# Substitutions in a nanobody against a histone H5 / adenosine deaminase target

The target, listed as histone H5 / double-stranded RNA-specific adenosine deaminase (human): GSHMASHPTYSEMIAAAIRAEGEGGGSSRQSIQAYIKSHYKVGHNKKEINRVLYSLLAAGVLKQTKGVPGSWALAK

The starting nanobody: DVQLVESGGGSVQAGGSLRLSCAASGKTFGLRMVGWFRQAPGKEREGVAAGDLRDGTTYYADSVKGRFTVSLDNAENTVYLQMNSLKPEDTALYYCAASRFPFSSTGSPELYVYWGQGTQVTVSS

The two are predicted to dock like this:
């Protein structure tokens, strides 16, 4: 069940976006943003999405696909 | 830099209870979410319950709601899962996991950075 929040946390939404795109060598920040905008009630959040992407990268939750700059994938 | 150790697993008859513990050590500052996951043979790992260490909010999978309770002991760096009214379908390897990121659900496994080795729960009919 959902709480009073109108959307999941950014880490949750980013993971969902990457999973939905599936096997394809990663997701761009733009495709992640488009997915989030179309599936959740969030405002303009390019800076927040980018900030959380790099935080998740630093923590080892995400990786960038080798040879494809700005392509994001789940590390596992 | 964070180590999680589960204990309390075992065998029990249907309808019985077990209490699992997850002790955290190492660089525990900044941990936000602690979750319980389970994996039965041939099935995907699924979120069971989770707690937010910052504000105490708890989350549960629908299949365990009303039967399982998460409690948090920040002073002991320990999280508990009280499992009541156990069913054979609860048989699984139970894992404790932790993340430094907030969730508004049990979260998915890929969002959790730190994992315990698991403790087996077997519920016989």
């Amino acid at each position: 069940g959902s709480h009073m929040a109108s959307h999941p946390t950014y880490s949750e939404m980013i993971a969902a976006a990457i999973r939905a795109e599936g096997e394809g060598g990663g997701s761009s920040r733009q495709s992640i943003q488009a997915y989030i905008k179309s599936h959740y009630k969030v405002g303009h959040n390019k800076k927040e999405i980018n900030r959380v992407l790099y935080s998740l990268l630093a923590a080892g939750v995400l990786k960038q696909t080798k040879g494809v700059p700005g392509s994001w994938a789940l590390a596992k | 830099d964070v180590q999680l150790v589960e204990s309390g697993g075992g065998s029990v008859q249907a309808g019985g209870s077990l209490r699992l513990s997850c002790a955290a050590s190492g660089k525990t500052f900044g941990l936000r979410m602690v979750g319980w996951f389970r994996q039965a043979p041939g099935k995907e790992r699924e979120g069971v319950a989770a707690g937010d260490l910052r504000d105490g909010t708890t989350y549960y999978a629908d299949s365990v709601k009303g039967r399982f309770t998460v409690s948090l002991d920040n002073a002991e760096n320990t999280v508990y899962l009280q499992m009541n009214s156990l069913k054979p379908e609860d048989t699984a390897l139970y894992y404790c996991a932790a993340s430094r990121f907030p969730f508004s659900s049990t979260g998915s496994p890929e969002l959790y950075v730190y994992w315990g080795q698991g403790t087996q729960v077997t519920v016989s009919s």

The site centers on two target helices, one carrying Ser11, Glu12, Ala15 and Arg19, the other Ser55, Leu56 and Ala59. The nanobody meets both through CDR3. Its Phe101 rests on the second helix, while Phe103, Ser104, Ser105 and Leu111 gather around target Glu12 on the first. Binder Pro102 lies against target Thr9, and binder Ser108 and Glu110 engage target Arg19.

Numbering is sequential along each chain, with no antibody scheme applied. All structures and binding changes here are computational predictions, not experimental observations. Each step starts from the parent, meaning the best design so far.

## CDR3 along the Glu12 helix

Step 1, Gly107Ser, scores below the parent. Binder Gly107 only grazes target Glu12, and with serine there the complex cannot be placed reliably. Glycine allows backbone shapes that other residues resist, so the loop may need that freedom, but the contacts alone do not explain the result.

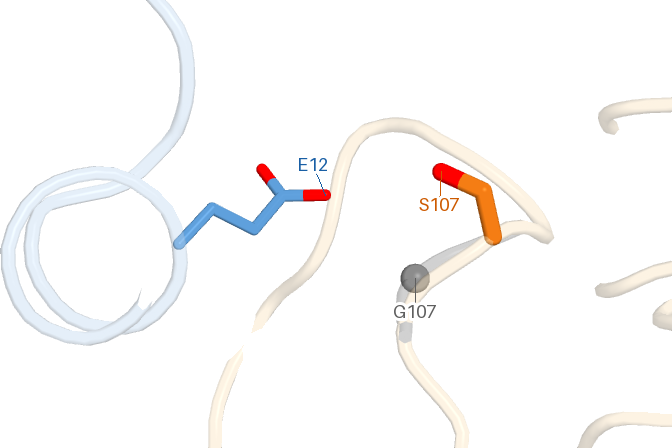
Gly107Ser beside target Glu12, with the old side chain in gray, the new one in orange and the target's residues in blue. In every panel, a dashed line is a polar contact in that particular model; a bond that most other predictions lack is treated as absent in the text.

With Phe103Lys in step 2, predicted affinity falls sharply. The binder's phenylalanine lies against target Glu12, so a lysine might seem a natural salt-bridge partner, yet the variant has no dependable binding geometry. Possibly this position needs to cover the nonpolar stem of the glutamate more than it needs to match its charge.

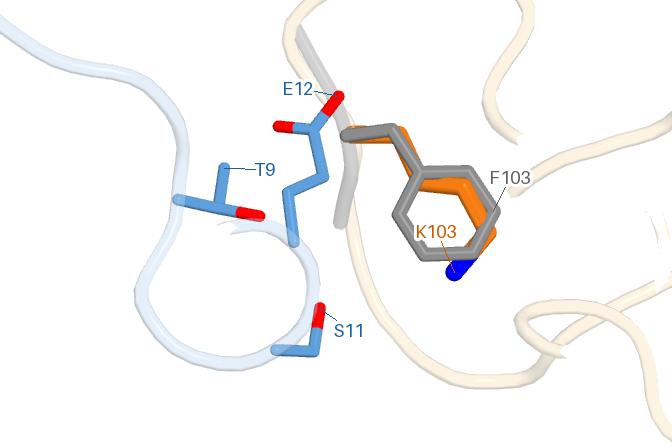
Phe103Lys, laid onto the parent's pose, with target Thr9, Ser11 and Glu12.

Step 3 combines Phe103His/Leu111Y in a single variant, which underperforms badly in silico. In the parent, both binder residues touch target Glu12, and Leu111 also covers target Ser11 and Ala15. Both replacements bring polar groups into this patch, and tyrosine adds bulk. The variant's placement is uncertain, and the loss cannot be assigned to either substitution alone.

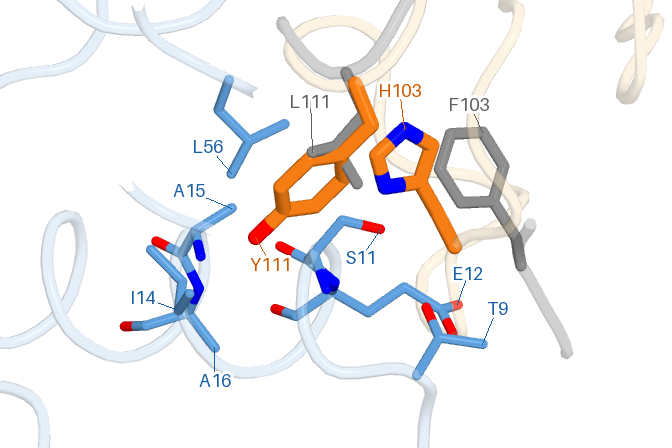
Phe103His/Leu111Tyr, overlaid on the parent's pose, near target Ser11, Glu12, Ala15 and Leu56.

Ser108Gln, step 4, is predicted to be harmful. Binder Ser108 forms a hydrogen bond with target Arg19. Glutamine could accept such a bond too, but its longer reach may put the polar group in an unhelpful spot. No trustworthy arrangement emerges to check that idea against.

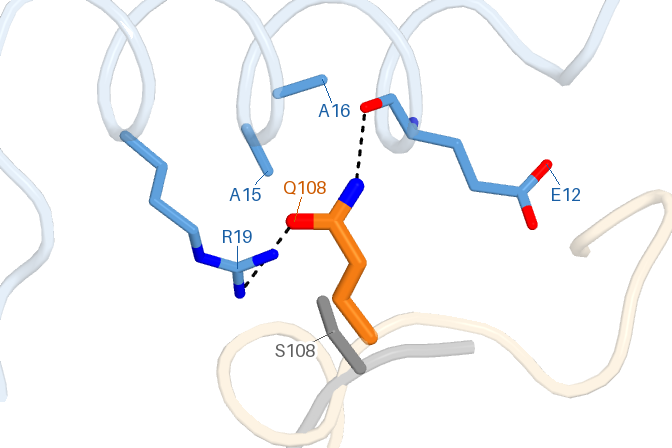
Ser108Gln with target Glu12, Ala15, Ala16 and Arg19.

## The patch around target Leu56

In step 5, Phe101Ser is predicted to destabilize the complex. The binder's ring sits against target Ser55, Leu56 and Ala59, a largely nonpolar surface. Serine is probably too small and polar to cover it, and the variant settles into no convincing orientation. The starting design remains the parent.

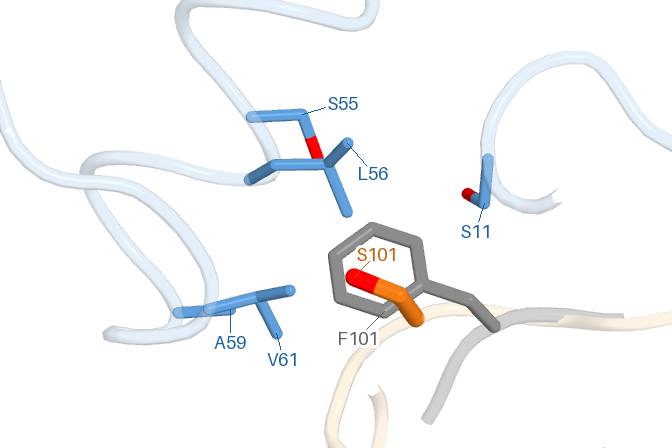
Phe101Ser with target Ser11, Ser55, Leu56, Ala59 and Val61.

## The Glu12 helix and the loop before it

Step 6, Arg54Lys/Ser108Trp, outperforms the parent in silico. Binder position 54, in CDR2, has no persistent target contact as either residue. At 108, the hydrogen bond to target Arg19 gives way to an indole lying across target Glu12, Ala15, Ala16 and Arg19. Nearby, binder Phe103 gains contact with target Ser11 and binder Ser105 adds a backbone hydrogen bond to target Glu12, while binder Pro102 loses its backbone bond to target Ser11.

Two alanines flanked by long side chains make a plausible bed for a broad ring. That points toward tryptophan, though this step does not separate the two substitutions. Both are carried forward.

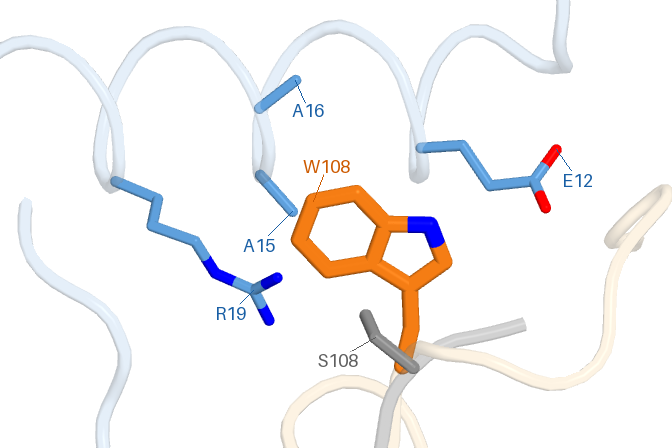
Ser108Trp with target Glu12, Ala15, Ala16 and Arg19.

Step 7 makes Ser104Arg, and predicted affinity rises. Binder Ser104 bonds to target Glu12 through both backbone and side chain. Arginine keeps the backbone bond, gives up the other, and extends to the loop preceding the helix. There it leans on target Ala5 and Thr9 and hydrogen-bonds to the backbone of target His7 and Pro8. Its length and its ability to donate to backbone carbonyls likely explain the gain, since no salt bridge appears. Arg104 joins the parent.

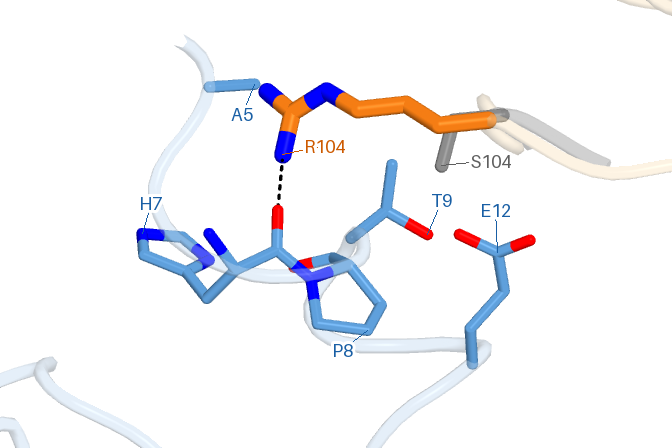
Ser104Arg with target Ala5, His7, Pro8, Thr9 and Glu12.

## The surface around target Ala15

Leu111Phe, in step 8, scores far below the parent. The binder's leucine fits against target Ser11, Glu12 and Ala15. Phenylalanine keeps only Ala15 of these and reaches target Leu56, Val61, Leu62 and Leu74. New hydrogen bonds also form, from the binder's Gly107 backbone to target Arg19 and from binder Trp108 to target Glu12. These contacts do not readily explain the loss. The ring may be too bulky to let the loop sit comfortably, a reminder that touching more residues need not mean a better fit.

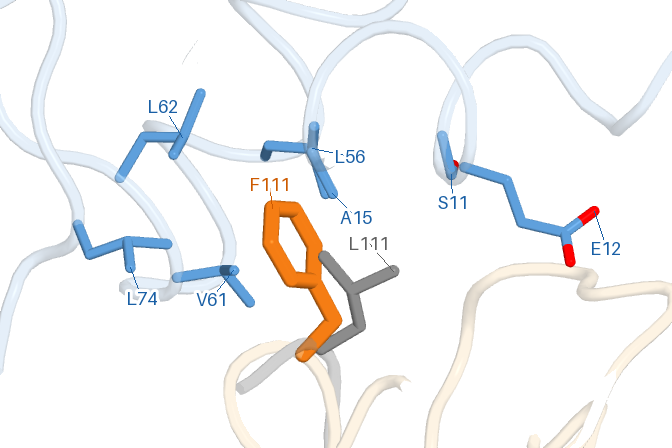
Leu111Phe among target Ser11, Glu12, Ala15, Leu56, Val61, Leu62 and Leu74.

Step 9, Trp108Ala, underperforms in silico. The indole's coverage of target Glu12, Ala15, Ala16 and Arg19 disappears, and alanine makes no lasting contact in its place. Binder Phe103 also lets go of target Ser11, and binder Ser105 loses its backbone bond to target Glu12. Because binder Lys54 is still present, this shows that the tryptophan itself contributes, perhaps partly by positioning its neighbors.

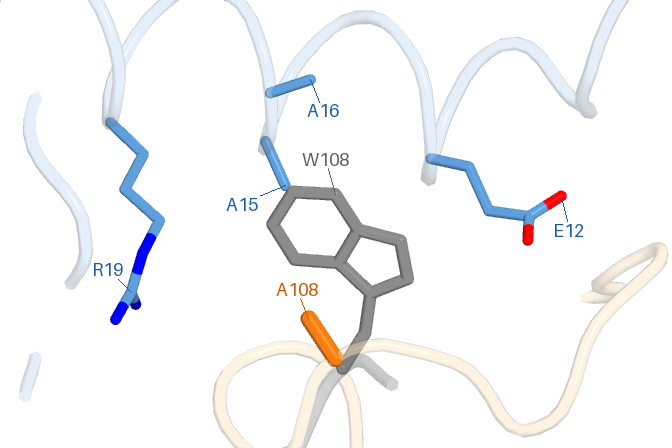
Trp108Ala beside target Glu12, Ala15, Ala16 and Arg19.

Trp108Glu follows in step 10 and is predicted to destabilize the complex severely. Although target Arg19 is close, the new glutamate finds no stable partner, and the same neighboring contacts vanish as with alanine. Beyond the missing ring, a negative charge near target Glu12 and binder Glu110 may carry a penalty of its own.

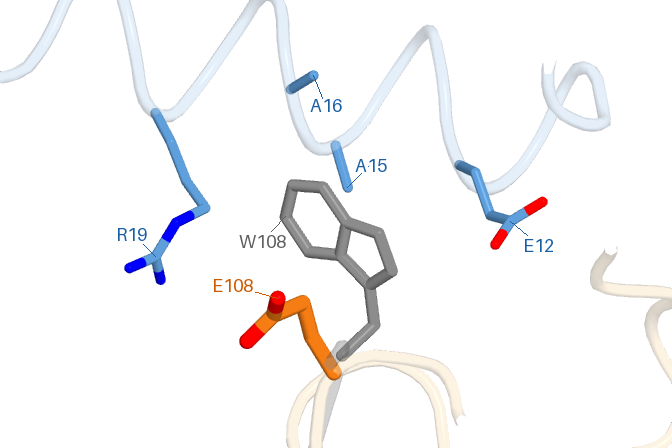
Trp108Glu near target Glu12, Ala15, Ala16 and Arg19.

## CDR2 and the CDR3 face across both helices

For Thr57Leu/Phe103Arg, step 11, predicted affinity falls steeply. Binder Thr57, in CDR2, makes no consistent contact with the target, whereas Phe103 rests on target Ser11 and Glu12. The double variant cannot be positioned with confidence. Its resemblance to Phe103Lys suggests that a long cation suits 103 poorly, but an effect of Thr57Leu cannot be excluded.

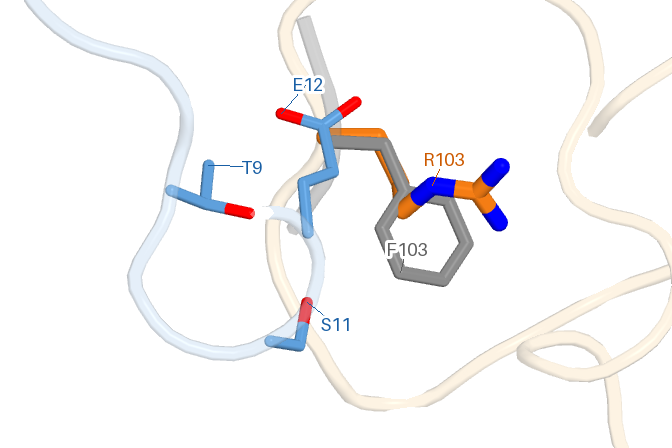
Phe103Arg with target Thr9, Ser11 and Glu12.

Step 12, Phe101Tyr, is predicted to be very harmful. Only a hydroxyl is added to the binder ring that covers target Ser55, Leu56 and Ala59, yet the binding mode becomes uncertain. A hydroxyl takes up room and is costly to pull out of water, and either could matter on this patch.

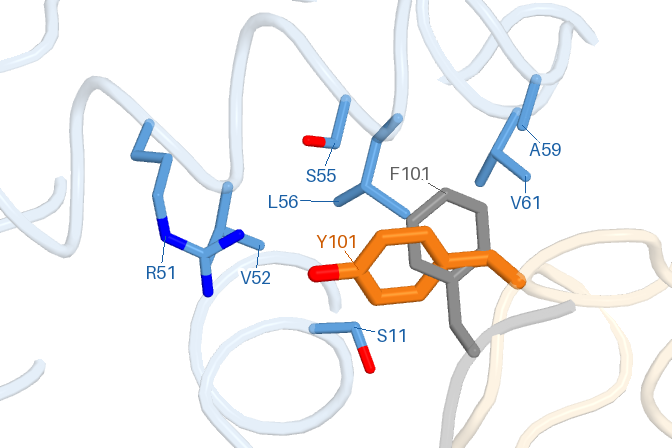
Phe101Tyr with nearby target residues, including Arg51, Val52, Ser55, Leu56 and Ala59.

In step 13, Ser105Arg scores far below the parent. Binder Ser105 holds target Glu12 with hydrogen bonds from both its backbone and its hydroxyl. Arginine offers a complementary charge, but the variant yields no reliable complex. The likely reason is geometric: a short side chain can join its own backbone in gripping a carboxylate, while a long one overshoots.

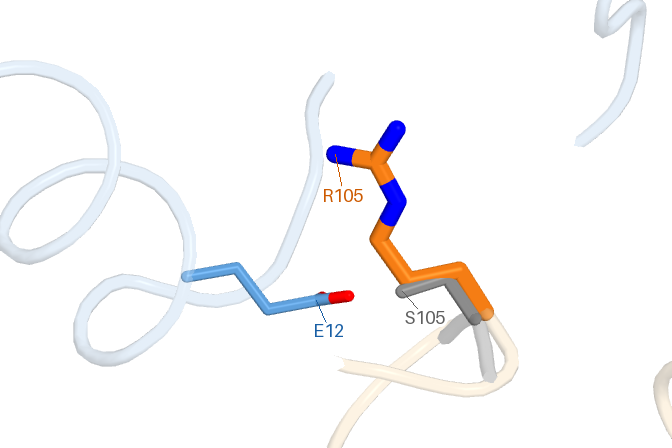
Ser105Arg next to target Glu12.

Phe103Leu, step 14, is predicted to be helpful. The binder's phenylalanine touches target Ser11 and Glu12, and leucine keeps only the Glu12 contact, so added contacts do not account for the gain. Unlike the lysine, histidine and arginine tried here, leucine preserves the nonpolar character, and its smaller size may ease the fit. Leu103 is carried forward.

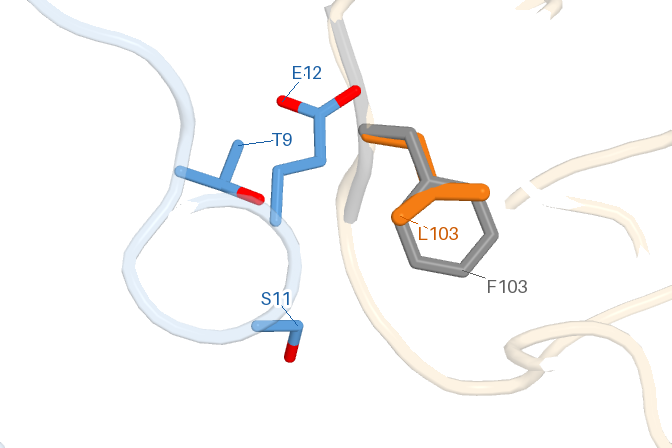
Phe103Leu beside target Thr9, Ser11 and Glu12.

Step 15 makes Phe101Tyr on the Leu103 parent, where it underperforms by a wide margin in silico. This time the tyrosine can be placed. It still lies against target Leu56 and Ala59, and it replaces the ring's simple contact with target Ser55 by hydrogen bonds to that residue's side chain and backbone. Those bonds apparently fail to repay the cost of accommodating the hydroxyl. Phenylalanine is strongly preferred in both backgrounds.

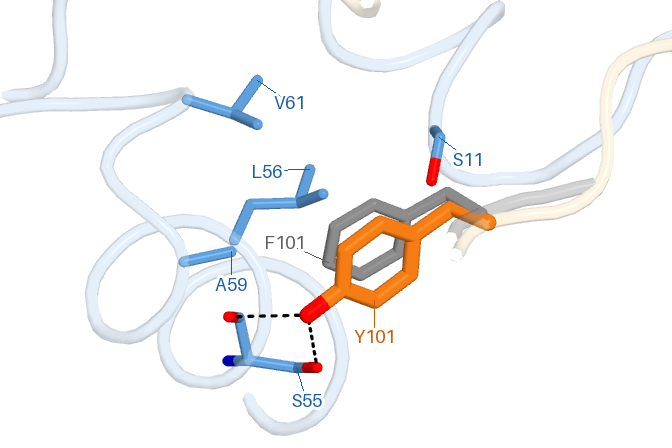
Phe101Tyr with target Ser11, Ser55, Leu56, Ala59 and Val61.

With Trp108Gly in step 16, predicted affinity falls a long way. Glycine retains none of the indole's hold on target Glu12, Ala15, Ala16 and Arg19. Binder Phe101 shifts as well, leaving target Ser55 and Ala59 for target Ser11 and Val61. Removing the ring while adding backbone flexibility may change how the whole loop sits. The parent keeps Trp108.

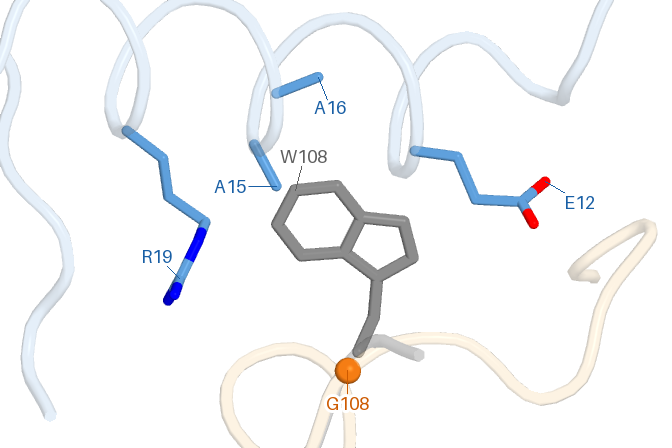
Trp108Gly with target Glu12, Ala15, Ala16 and Arg19.

## The interface as a whole

The best design is the one from step 14, carrying Arg54Lys/Phe103Leu/Ser104Arg/Ser108Trp. It scores far above the starting nanobody, and its interface is predicted with confidence.

Its sequence: DVQLVESGGGSVQAGGSLRLSCAASGKTFGLRMVGWFRQAPGKEREGVAAGDLKDGTTYYADSVKGRFTVSLDNAENTVYLQMNSLKPEDTALYYCAASRFPLRSTGWPELYVYWGQGTQVTVSS

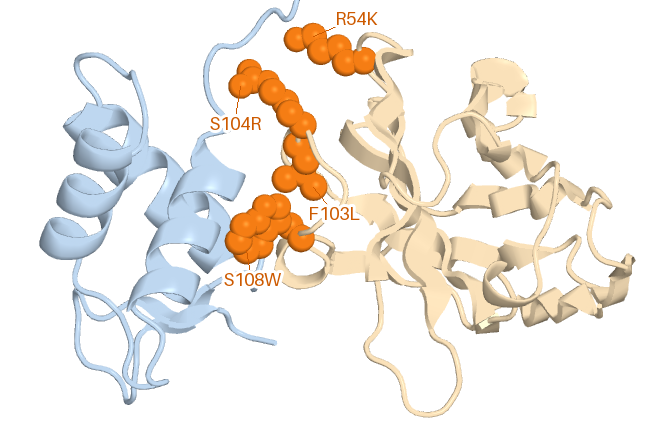
The whole final complex, with the target in pale blue, the binder in pale orange and the side chains that differ from the start as orange spheres.

The predictions favor a CDR3 that covers both target helices with well-fitted nonpolar side chains. That means phenylalanine at binder position 101 for target Leu56 and Ala59, leucine at 103 beside target Glu12, tryptophan at 108 across target Ala15 and Ala16, and leucine at 111 against target Ser11, Glu12 and Ala15.

For polar contacts, they favor arginine at binder position 104, long enough to reach the backbone of the target's loop, and a small serine at 105 to grip target Glu12. Glycine is preferred to serine at 107, and in the final design its backbone bonds to target Arg19. Binder Pro102 on target Thr9 and binder Glu110, salt-bridged to target Arg19, also belong to the interface, although neither is varied. Binder Lys54 has no demonstrated role of its own.

The changes to avoid, by these predictions, are positive charges at binder positions 103 or 105, a small or acidic residue or glutamine at 108, a hydroxyl-bearing side chain at 101, and an aromatic ring at 111. On this surface, matching shape and hydrogen-bond reach appears to count for more than placing an opposite charge beside each charged target residue.